The target is a GST C-terminal domain-containing protein from Microbulbifer.

Target sequence: MQFLAEQKPDAHLAPPVGSLAHYRLLEWLNFLSAEVHQLFKPLFWDGPEDEKKQARDSLVRRFDYIEKHLNKDYLMGDEFSVADAYLYVLSRWLEAQQFDMSQWPKLQAYQERMAQRPSVKQALQEEEI

Starting binder sequence: MPKISKKMKRILKLSYDIVKEFIQEIKEKIAKGNASEEERVALKLLEIMKKDLEEILKKIDEN

The two are predicted to dock like this:
Amino acid sequence: MQFLAEQKPDAHLAPPVGSLAHYRLLEWLNFLSAEVHQLFKPLFWDGPEDEKKQARDSLVRRFDYIEKHLNKDYLMGDEFSVADAYLYVLSRWLEAQQFDMSQWPKLQAYQERMAQRPSVKQALQEEEI
Amino acid sequence: MPKISKKMKRILKLSYDIVKEFIQEIKEKIAKGNASEEERVALKLLEIMKKDLEEILKKIDEN
Repeated sequence: MQFLAEQKPDAHLAPPVGSLAHYRLLEWLNFLSAEVHQLFKPLFWDGPEDEKKQARDSLVRRFDYIEKHLNKDYLMGDEFSVADAYLYVLSRWLEAQQFDMSQWPKLQAYQERMAQRPSVKQALQEEEI
Repeated sequence: MPKISKKMKRILKLSYDIVKEFIQEIKEKIAKGNASEEERVALKLLEIMKKDLEEILKKIDEN
């Protein structure tokens, strides 16, 4: 019975809807961790300038992709998800590495929305010395 | 060595504090039995990011 499957959203009984959103969220988490996060590492450590330039060019392409997909308030849509916690941190690292943020206006608006969340507000206030 | 600006240090320390806050939020959901599979995956990834930030911040403080 299809109705019964939809009544257990945290179990296999609602696989079509939960499974798609579940896989999309995990795909975002994998993309952010395995591709974007790793590209910052050459920029924080000593190493060849060619590797740093390649990492910077690759980060631009990755954030262009993210920008294209920020069509709602959050990465997965109208509601916050754990992917946004990860994305927000990485987006601040662009500023730390002095990227021109004006090339990503949706990401900038996103950063302002995330800054209003209680946990982010708390962290921002503690680091204003 | 790239020059480490005061703004860069502040943003990295902010990142560390933000990661800690989100880790705490997920751990609280786990304790209440309310954490999703995705949140459990994100916790593992945030713990890795936290460790990387600790290493970065340690290097900055040594320089």

All structures and outcomes here are computed predictions, not experimental measurements.

Where does the M49L candidate land relative to the baseline, the best design so far? It is predicted to be on par, so the starting design stays. In the binder's second helix, Met49 lies against the target's His37, Tyr86, Val89, Leu90 and Trp93. Leucine gives up Val89 and Leu90 but keeps the aromatic neighbours, which suggests that a shorter hydrophobic side chain is enough here.

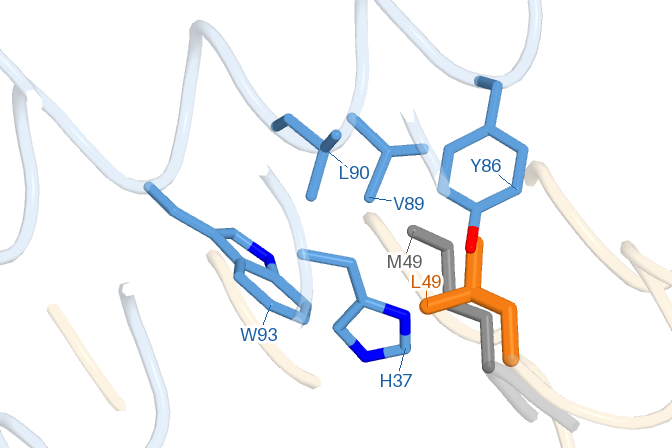
M49L is shown with the old side chain in gray, the new one in orange, and target residues including His37, Tyr86 and Trp93 in blue. Only one of the repeated predictions is pictured each time, with dashes for its possible hydrogen bonds; a bond that most other predictions lack is treated as absent in the text.

How would you characterise the binding outcome of A42D? Predicted binding is impaired, and the mutation is dropped. Ala42, in the binder's second helix, nestles against the target's Leu29 and Val82. The aspartate candidate cannot be placed reliably, so its contacts are unknown, but burying a charge among hydrophobic side chains is probably costly.

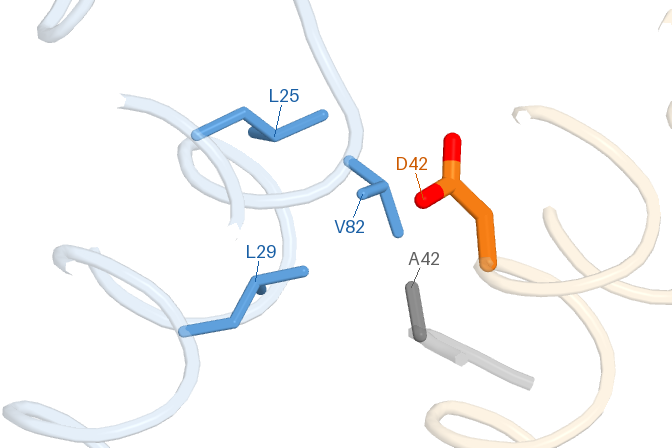
A42D is shown with the target's Leu25, Leu29 and Val82.

Which direction does affinity for the target move with M8A? Upward, by prediction, and this candidate becomes the baseline. Position 8, in the binder's first helix, touches the target's Ala96 as either methionine or alanine, while binder Glu55 gains contact with target Trp45. Alanine may hold the same spot with less bulk and less flexibility to lose.

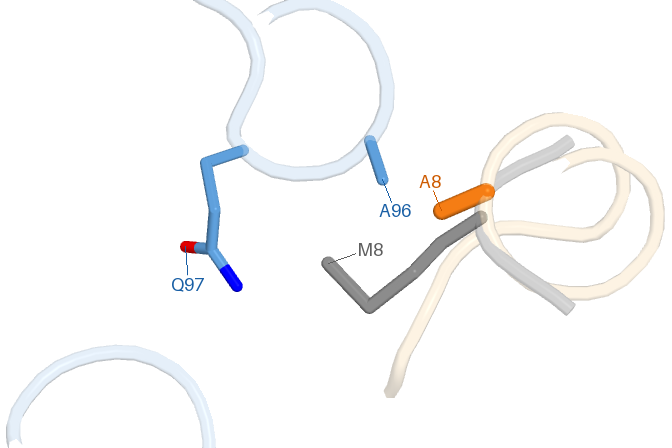
M8A is shown with the target's Ala96 and Gln97.

Where does I18K land against the new baseline? Below it in predicted binding, so isoleucine stays. From the first helix, binder Ile18 meets the target's Tyr88, Val89 and Ala123. Lysine trades these for Val120 and a hydrogen bond to the backbone of Ser119. Elsewhere, the hydrogen bond from binder Ser15 to target Trp93 and the salt bridge from binder Asp52 to target Lys41 disappear. A long, charged side chain seems ill suited to this largely nonpolar patch.

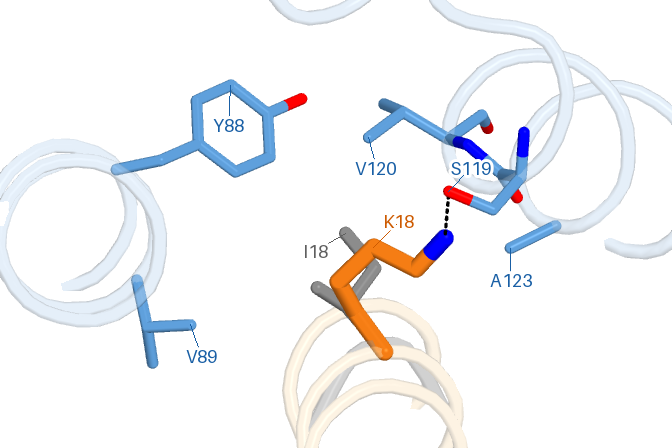
I18K is shown with the target's Tyr88, Val89, Ser119, Val120 and Ala123.

What is the binding outcome of V19L? Predicted binding improves, and leucine is carried forward. Both side chains reach the target's Val89 from the first helix. The neighbouring binder Ile18 shifts from target Val89 to Val120, and binder Asp52 loses its salt bridge. These contacts do not clearly explain the gain, though leucine generally suits a helix better than valine does.

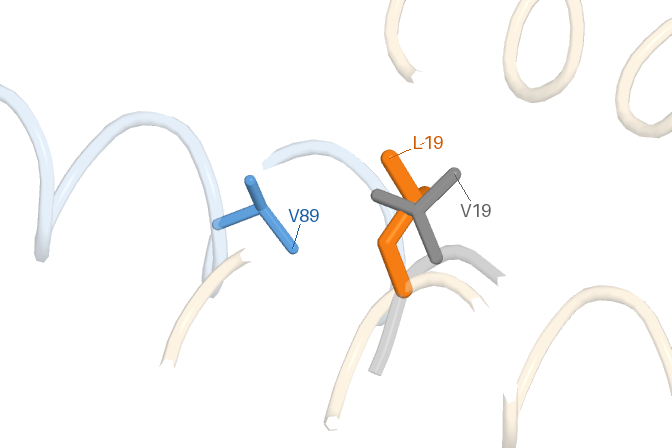
V19L is shown with the target's Val89.

Which way does affinity move with I4V, A8N and I56A together? The prediction is downward, and none is kept. Binder position 4, in the opening loop, goes from no stable contact to grazing the target's Phe44 and Trp45. Asn8 leaves target Ala96 for Phe44 and a hydrogen bond to Gln97. In the second helix, Ala56 keeps target Trp45 but loses Phe44, which isoleucine covered. Less hydrophobic cover could matter, but the mutations cannot be judged separately.

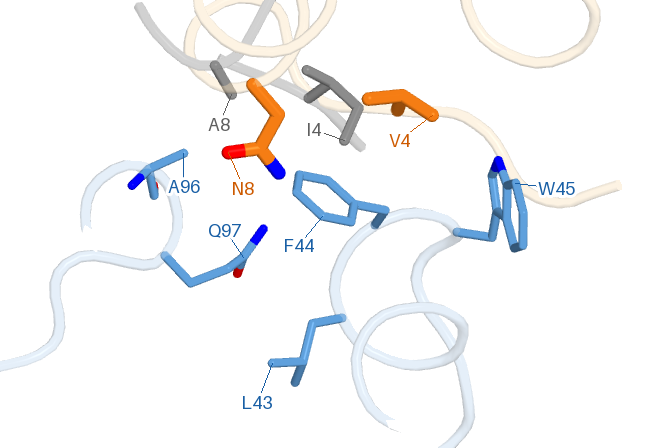
A8N and I4V are shown near the target's Phe44, Trp45, Ala96 and Gln97, with the old binder laid onto the new pose.

Where does I11F stand relative to the baseline? Far below it in predicted binding, and it is discarded. Ile11, in the binder's first helix, rests against the target's Arg92, Glu95 and Ala96. Phenylalanine touches the same residues, while binder Leu14 loses target Ala123. The rigid ring may fit the space poorly, although the contacts alone do not account for so large a drop.

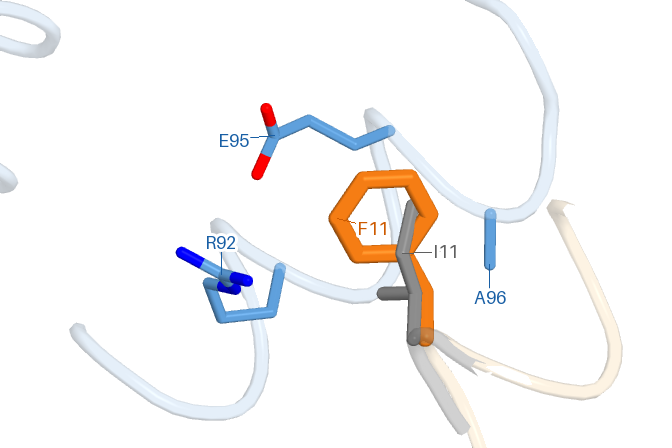
I11F is shown with the target's Arg92, Glu95 and Ala96.

How does binding fare with S15Y, E21S and F22I combined? It is predicted to be severely impaired, so the baseline holds. All lie in the binder's first helix. Ser15 skims the target's Val89, Arg92 and Trp93; Glu21 touches Ser119 near the like-charged Glu126; and Phe22 sits among Phe80, Ala85, Met114 and Val120. No dependable pose emerges for the candidate. Crowding by tyrosine and loss of the phenylalanine ring are both plausible causes, and neither is isolated.

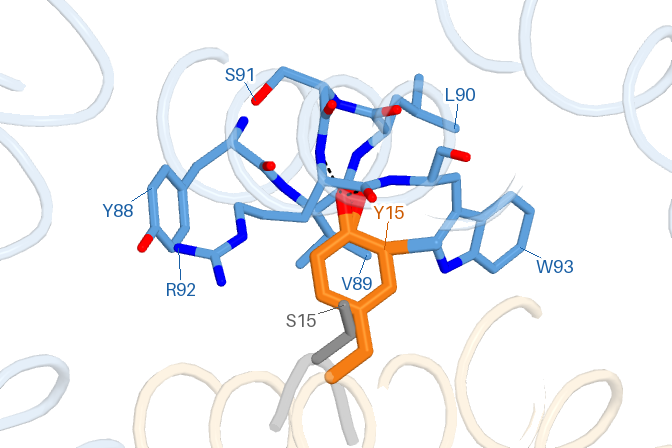
S15Y is shown with target residues including Val89, Arg92 and Trp93.

In which direction do P2I, R10G and M49R take affinity? Sharply downward in the prediction, and the set is rejected. Binder Pro2, in the opening loop, only brushes the target's Phe44 and Asp46, as Arg10 in the first helix brushes target Ile129. Met49 has much more extensive contact. The candidate's placement is uncertain. Arginine could put a charge into methionine's hydrophobic site and glycine could loosen the helix, but blame cannot be apportioned.

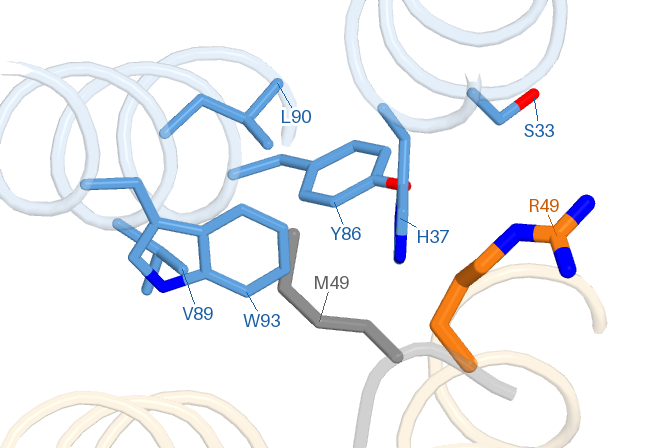
M49R is shown with target residues including His37, Tyr86, Val89 and Trp93.

Where does the candidate with I11E, K13G and M49F land? Below the baseline in predicted binding, and it goes no further. Binder Glu11 forms a salt bridge with the target's Arg92, keeps Ala96 and exchanges Glu95 for Trp93. Gly13, also in the first helix, loses lysine's faint contact with target Glu127. Phe49 retains methionine's partners except Leu90. The whole binder shifts, and its Ala8 and Leu12 come away from target Ala96. The salt bridge evidently does not offset the combined disturbance.

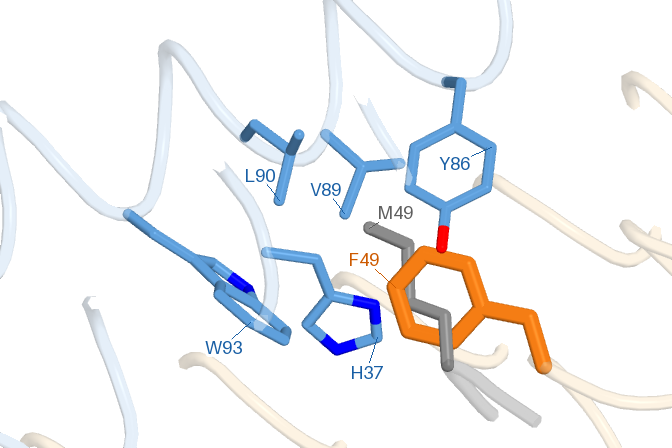
M49F is shown with the target's His37, Tyr86, Val89, Leu90 and Trp93.

How would you describe the effect of D17R on binding? Binding is predicted to improve, making this the baseline. Asp17, in the binder's first helix, touches the target's Ala123 and holds a negative charge close to Glu126 and Glu127. Arginine removes that pairing of like charges and hydrogen-bonds to the backbone of Ala123. Relief of repulsion beside this acidic patch is a likely reason for the gain.

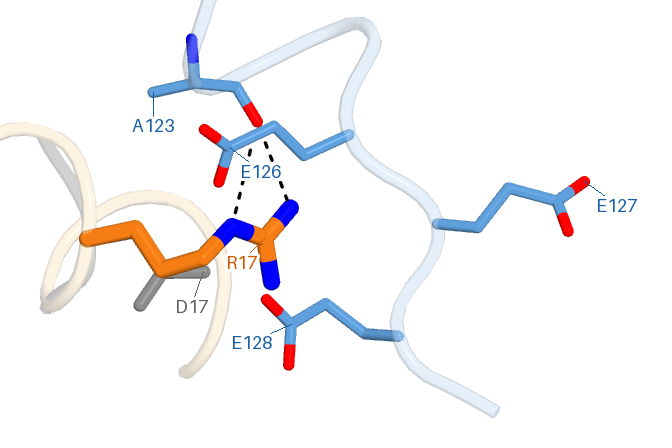
D17R is shown with the target's Ala123, Glu126, Glu127 and Glu128.

Which direction does affinity move with G33N? Essentially nowhere, according to the prediction, so glycine remains. Position 33 lies in the loop between the binder's helices, and neither residue makes lasting contact with the target, which probably explains the indifference.

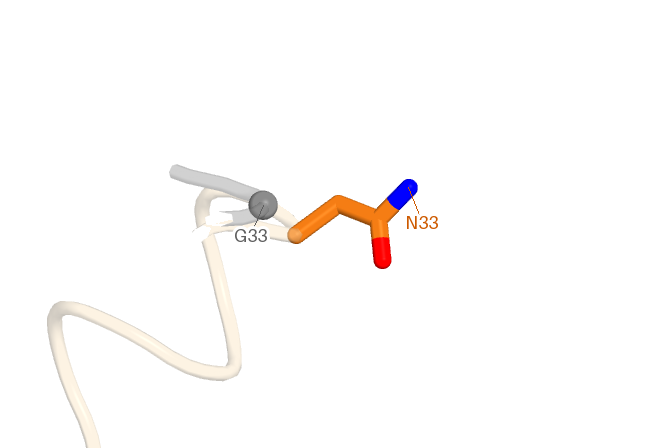
G33N is shown with no target residue close enough to be drawn.

Where does S5E fall relative to the baseline? About level in predicted binding, and it is not adopted. Ser5, in the binder's opening loop, just reaches the target's Gln98. Glutamate makes a hydrogen bond to it, while binder Pro2 loses target Asp46. A bond at the edge of an interface competes with water and may add little.

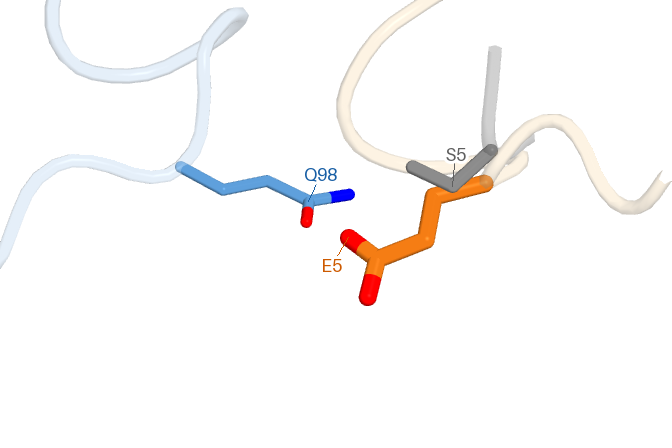
S5E is shown with the target's Gln98.

What becomes of binding with F22M? It is predicted to weaken, so phenylalanine stays. In this baseline, binder Phe22 contacts the target's Phe80, Ala85 and Met114. Methionine loses Met114, and binder Arg17 loses its backbone hydrogen bond to target Ala123. A broad aromatic ring seems to fill this hydrophobic site better than a slender, flexible chain.

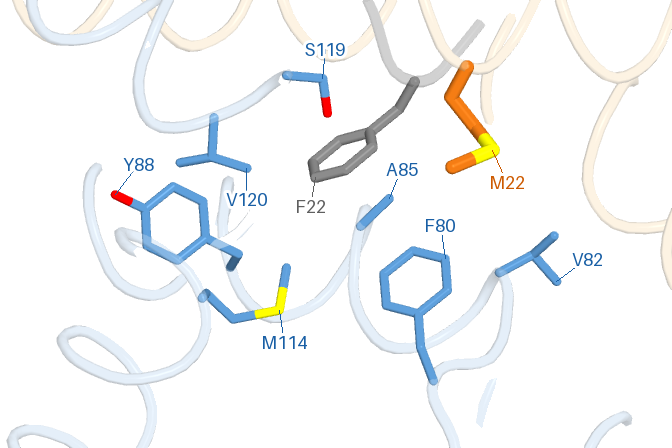
F22M is shown with target residues including Phe80, Ala85 and Met114.

Which way does A42M move affinity? Steeply downward, by prediction, and alanine is retained. Methionine keeps the target's Leu29 and Val82 and adds Tyr86, but binder Val41 loses target Leu26 and binder Leu45 loses target Leu29. The extra bulk probably props the second helix away from the surface. Together with A42D, this suggests that the site needs something both small and nonpolar.

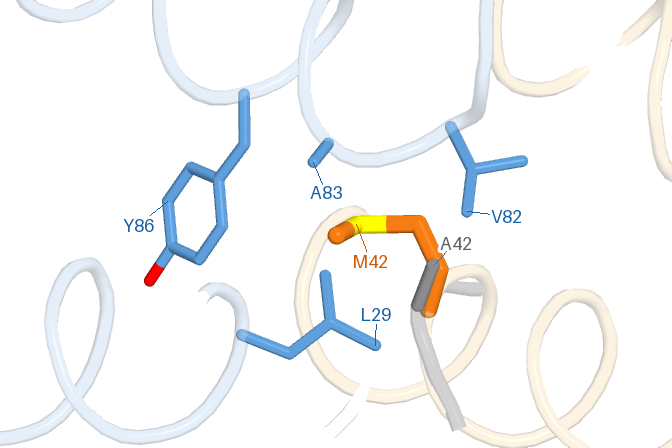
A42M is shown with the target's Leu29, Val82, Ala83 and Tyr86.

Where does the I18T candidate land? On par with the baseline in predicted binding, so it is not carried forward. Binder Ile18 now touches the target's Tyr88, Val120 and Ala123, and threonine lets go of Ala123 only. Given the earlier result with lysine, this position appears to accept a compact, uncharged residue without needing all of isoleucine's bulk.

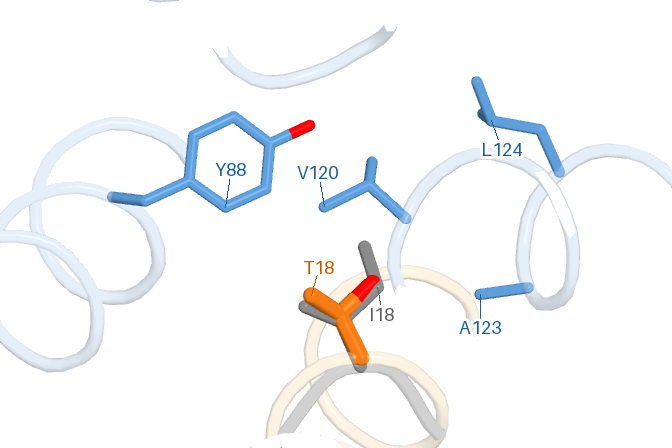
I18T is shown with the target's Tyr88, Val120, Ala123 and Leu124.

How would you characterise binding with S5D? It is predicted to be essentially unchanged, and serine stays. Like glutamate, aspartate turns the binder's light contact with target Gln98 into a hydrogen bond. Neither acid brings a clear gain, reinforcing the impression that this loop contact carries little weight.

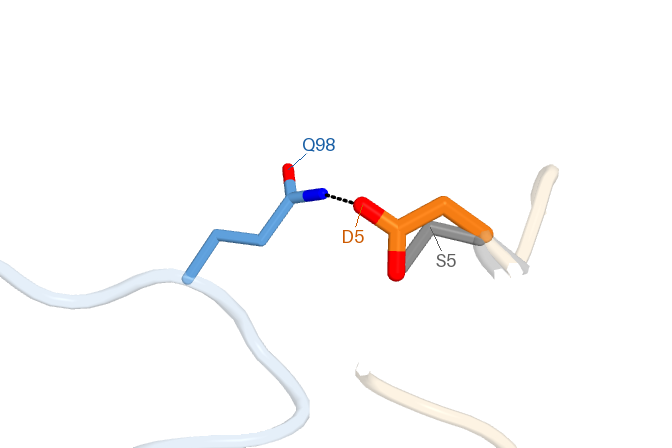
S5D is shown with the target's Gln98.

Which direction does affinity take with L14A? Upward in the prediction, and the candidate becomes the baseline. Leu14, in the binder's first helix, touches the target's Leu124. Alanine keeps that contact and adds Glu127. Binder Arg10 and Ile11 now reach target Ile129, and Arg10 hydrogen-bonds to the backbone of Glu127, although binder Arg17 and Glu25 lose hydrogen bonds and Ile11 leaves target Ala96. The smaller side chain may let the helix settle closer to the target's C-terminal end.

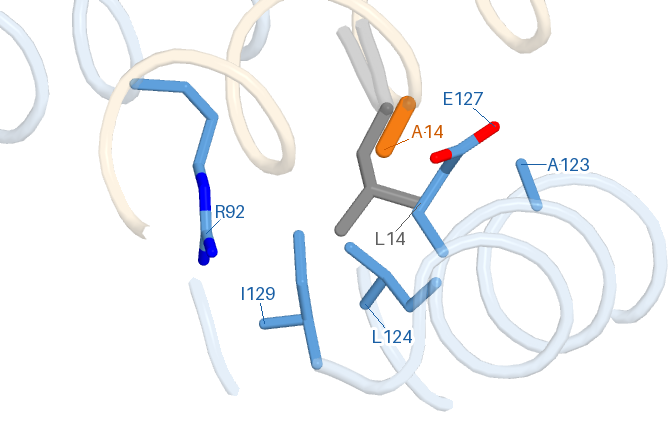
L14A is shown with the target's Arg92, Ala123, Leu124, Glu127 and Ile129.

Where do S15A, I18A and M49L together land relative to the baseline? Above it in predicted binding, and all are kept. Binder Ala15 rests against the target's Arg92, which serine only skimmed. Ala18 keeps target Val120 but releases Tyr88 and Ala123, while Leu49 retains methionine's partners except Leu90. Binder Leu19 gains target Val89, binder Leu46 gains target Ala85, and binder Asp52 recovers its salt bridge to Lys41, though Arg10 loses its backbone hydrogen bond. Smaller side chains may allow a snugger fit. M49L alone was neutral on the starting design, but no single mutation can be credited here.

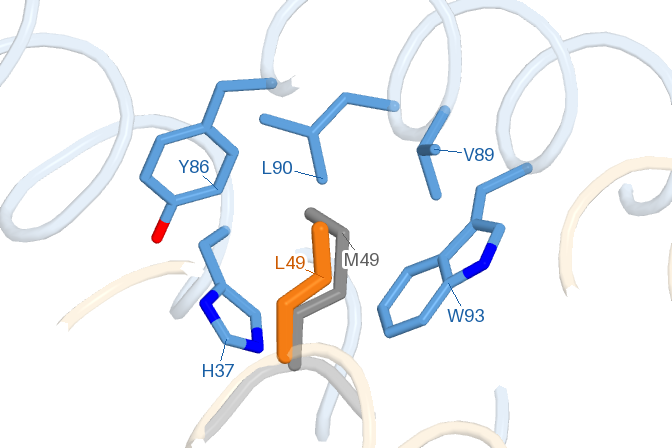
M49L is shown with the target's His37, Tyr86, Val89, Leu90 and Trp93.

This candidate is the best overall and is predicted to bind far better than the starting design, with a confidently modelled interface. It carries M8A, L14A, S15A, D17R, I18A, V19L and M49L.

Final binder sequence: MPKISKKAKRILKAAYRALKEFIQEIKEKIAKGNASEEERVALKLLEILKKDLEEILKKIDEN

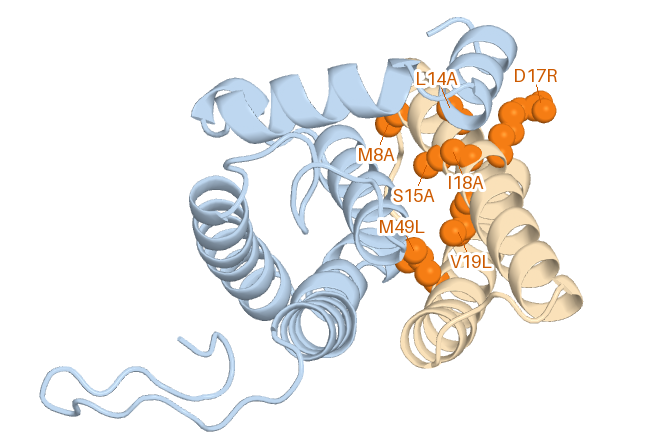
The final complex shows the target in pale blue, the binder in pale orange, and side chains that differ from the start as orange spheres.

For this target, the predictions favor a pair of helices whose hydrophobic side chains are sized to fit. On the binder's first helix, they favor isoleucine at 11 against the target's Arg92 and Glu95, leucine at 19 against Val89, and phenylalanine at 22 among Phe80, Ala85, Met114 and Val120. Alanine is preferred at binder positions 8 and 14, and it also suits 15 and 18, though it was tested there only in combination. Arginine at 17 complements the target's Glu126 and Glu127, forming salt bridges with both in the final model.

On the second helix, the predictions favor alanine at 42 against the target's Leu29 and Val82, and leucine or methionine at 49 against His37, Tyr86 and Trp93. The final model also uses binder Leu45, Leu46, Leu53 and Ile56 for hydrophobic contact and Asp52 to pair with target Lys41, but none was tested alone.

The predictions argue against bulk or a negative charge at binder position 42, phenylalanine at 11, lysine at 18, aspartate at 17 and giving up the ring at 22. The polar replacements tried at loop positions 5 and 33 offer no clear predicted benefit.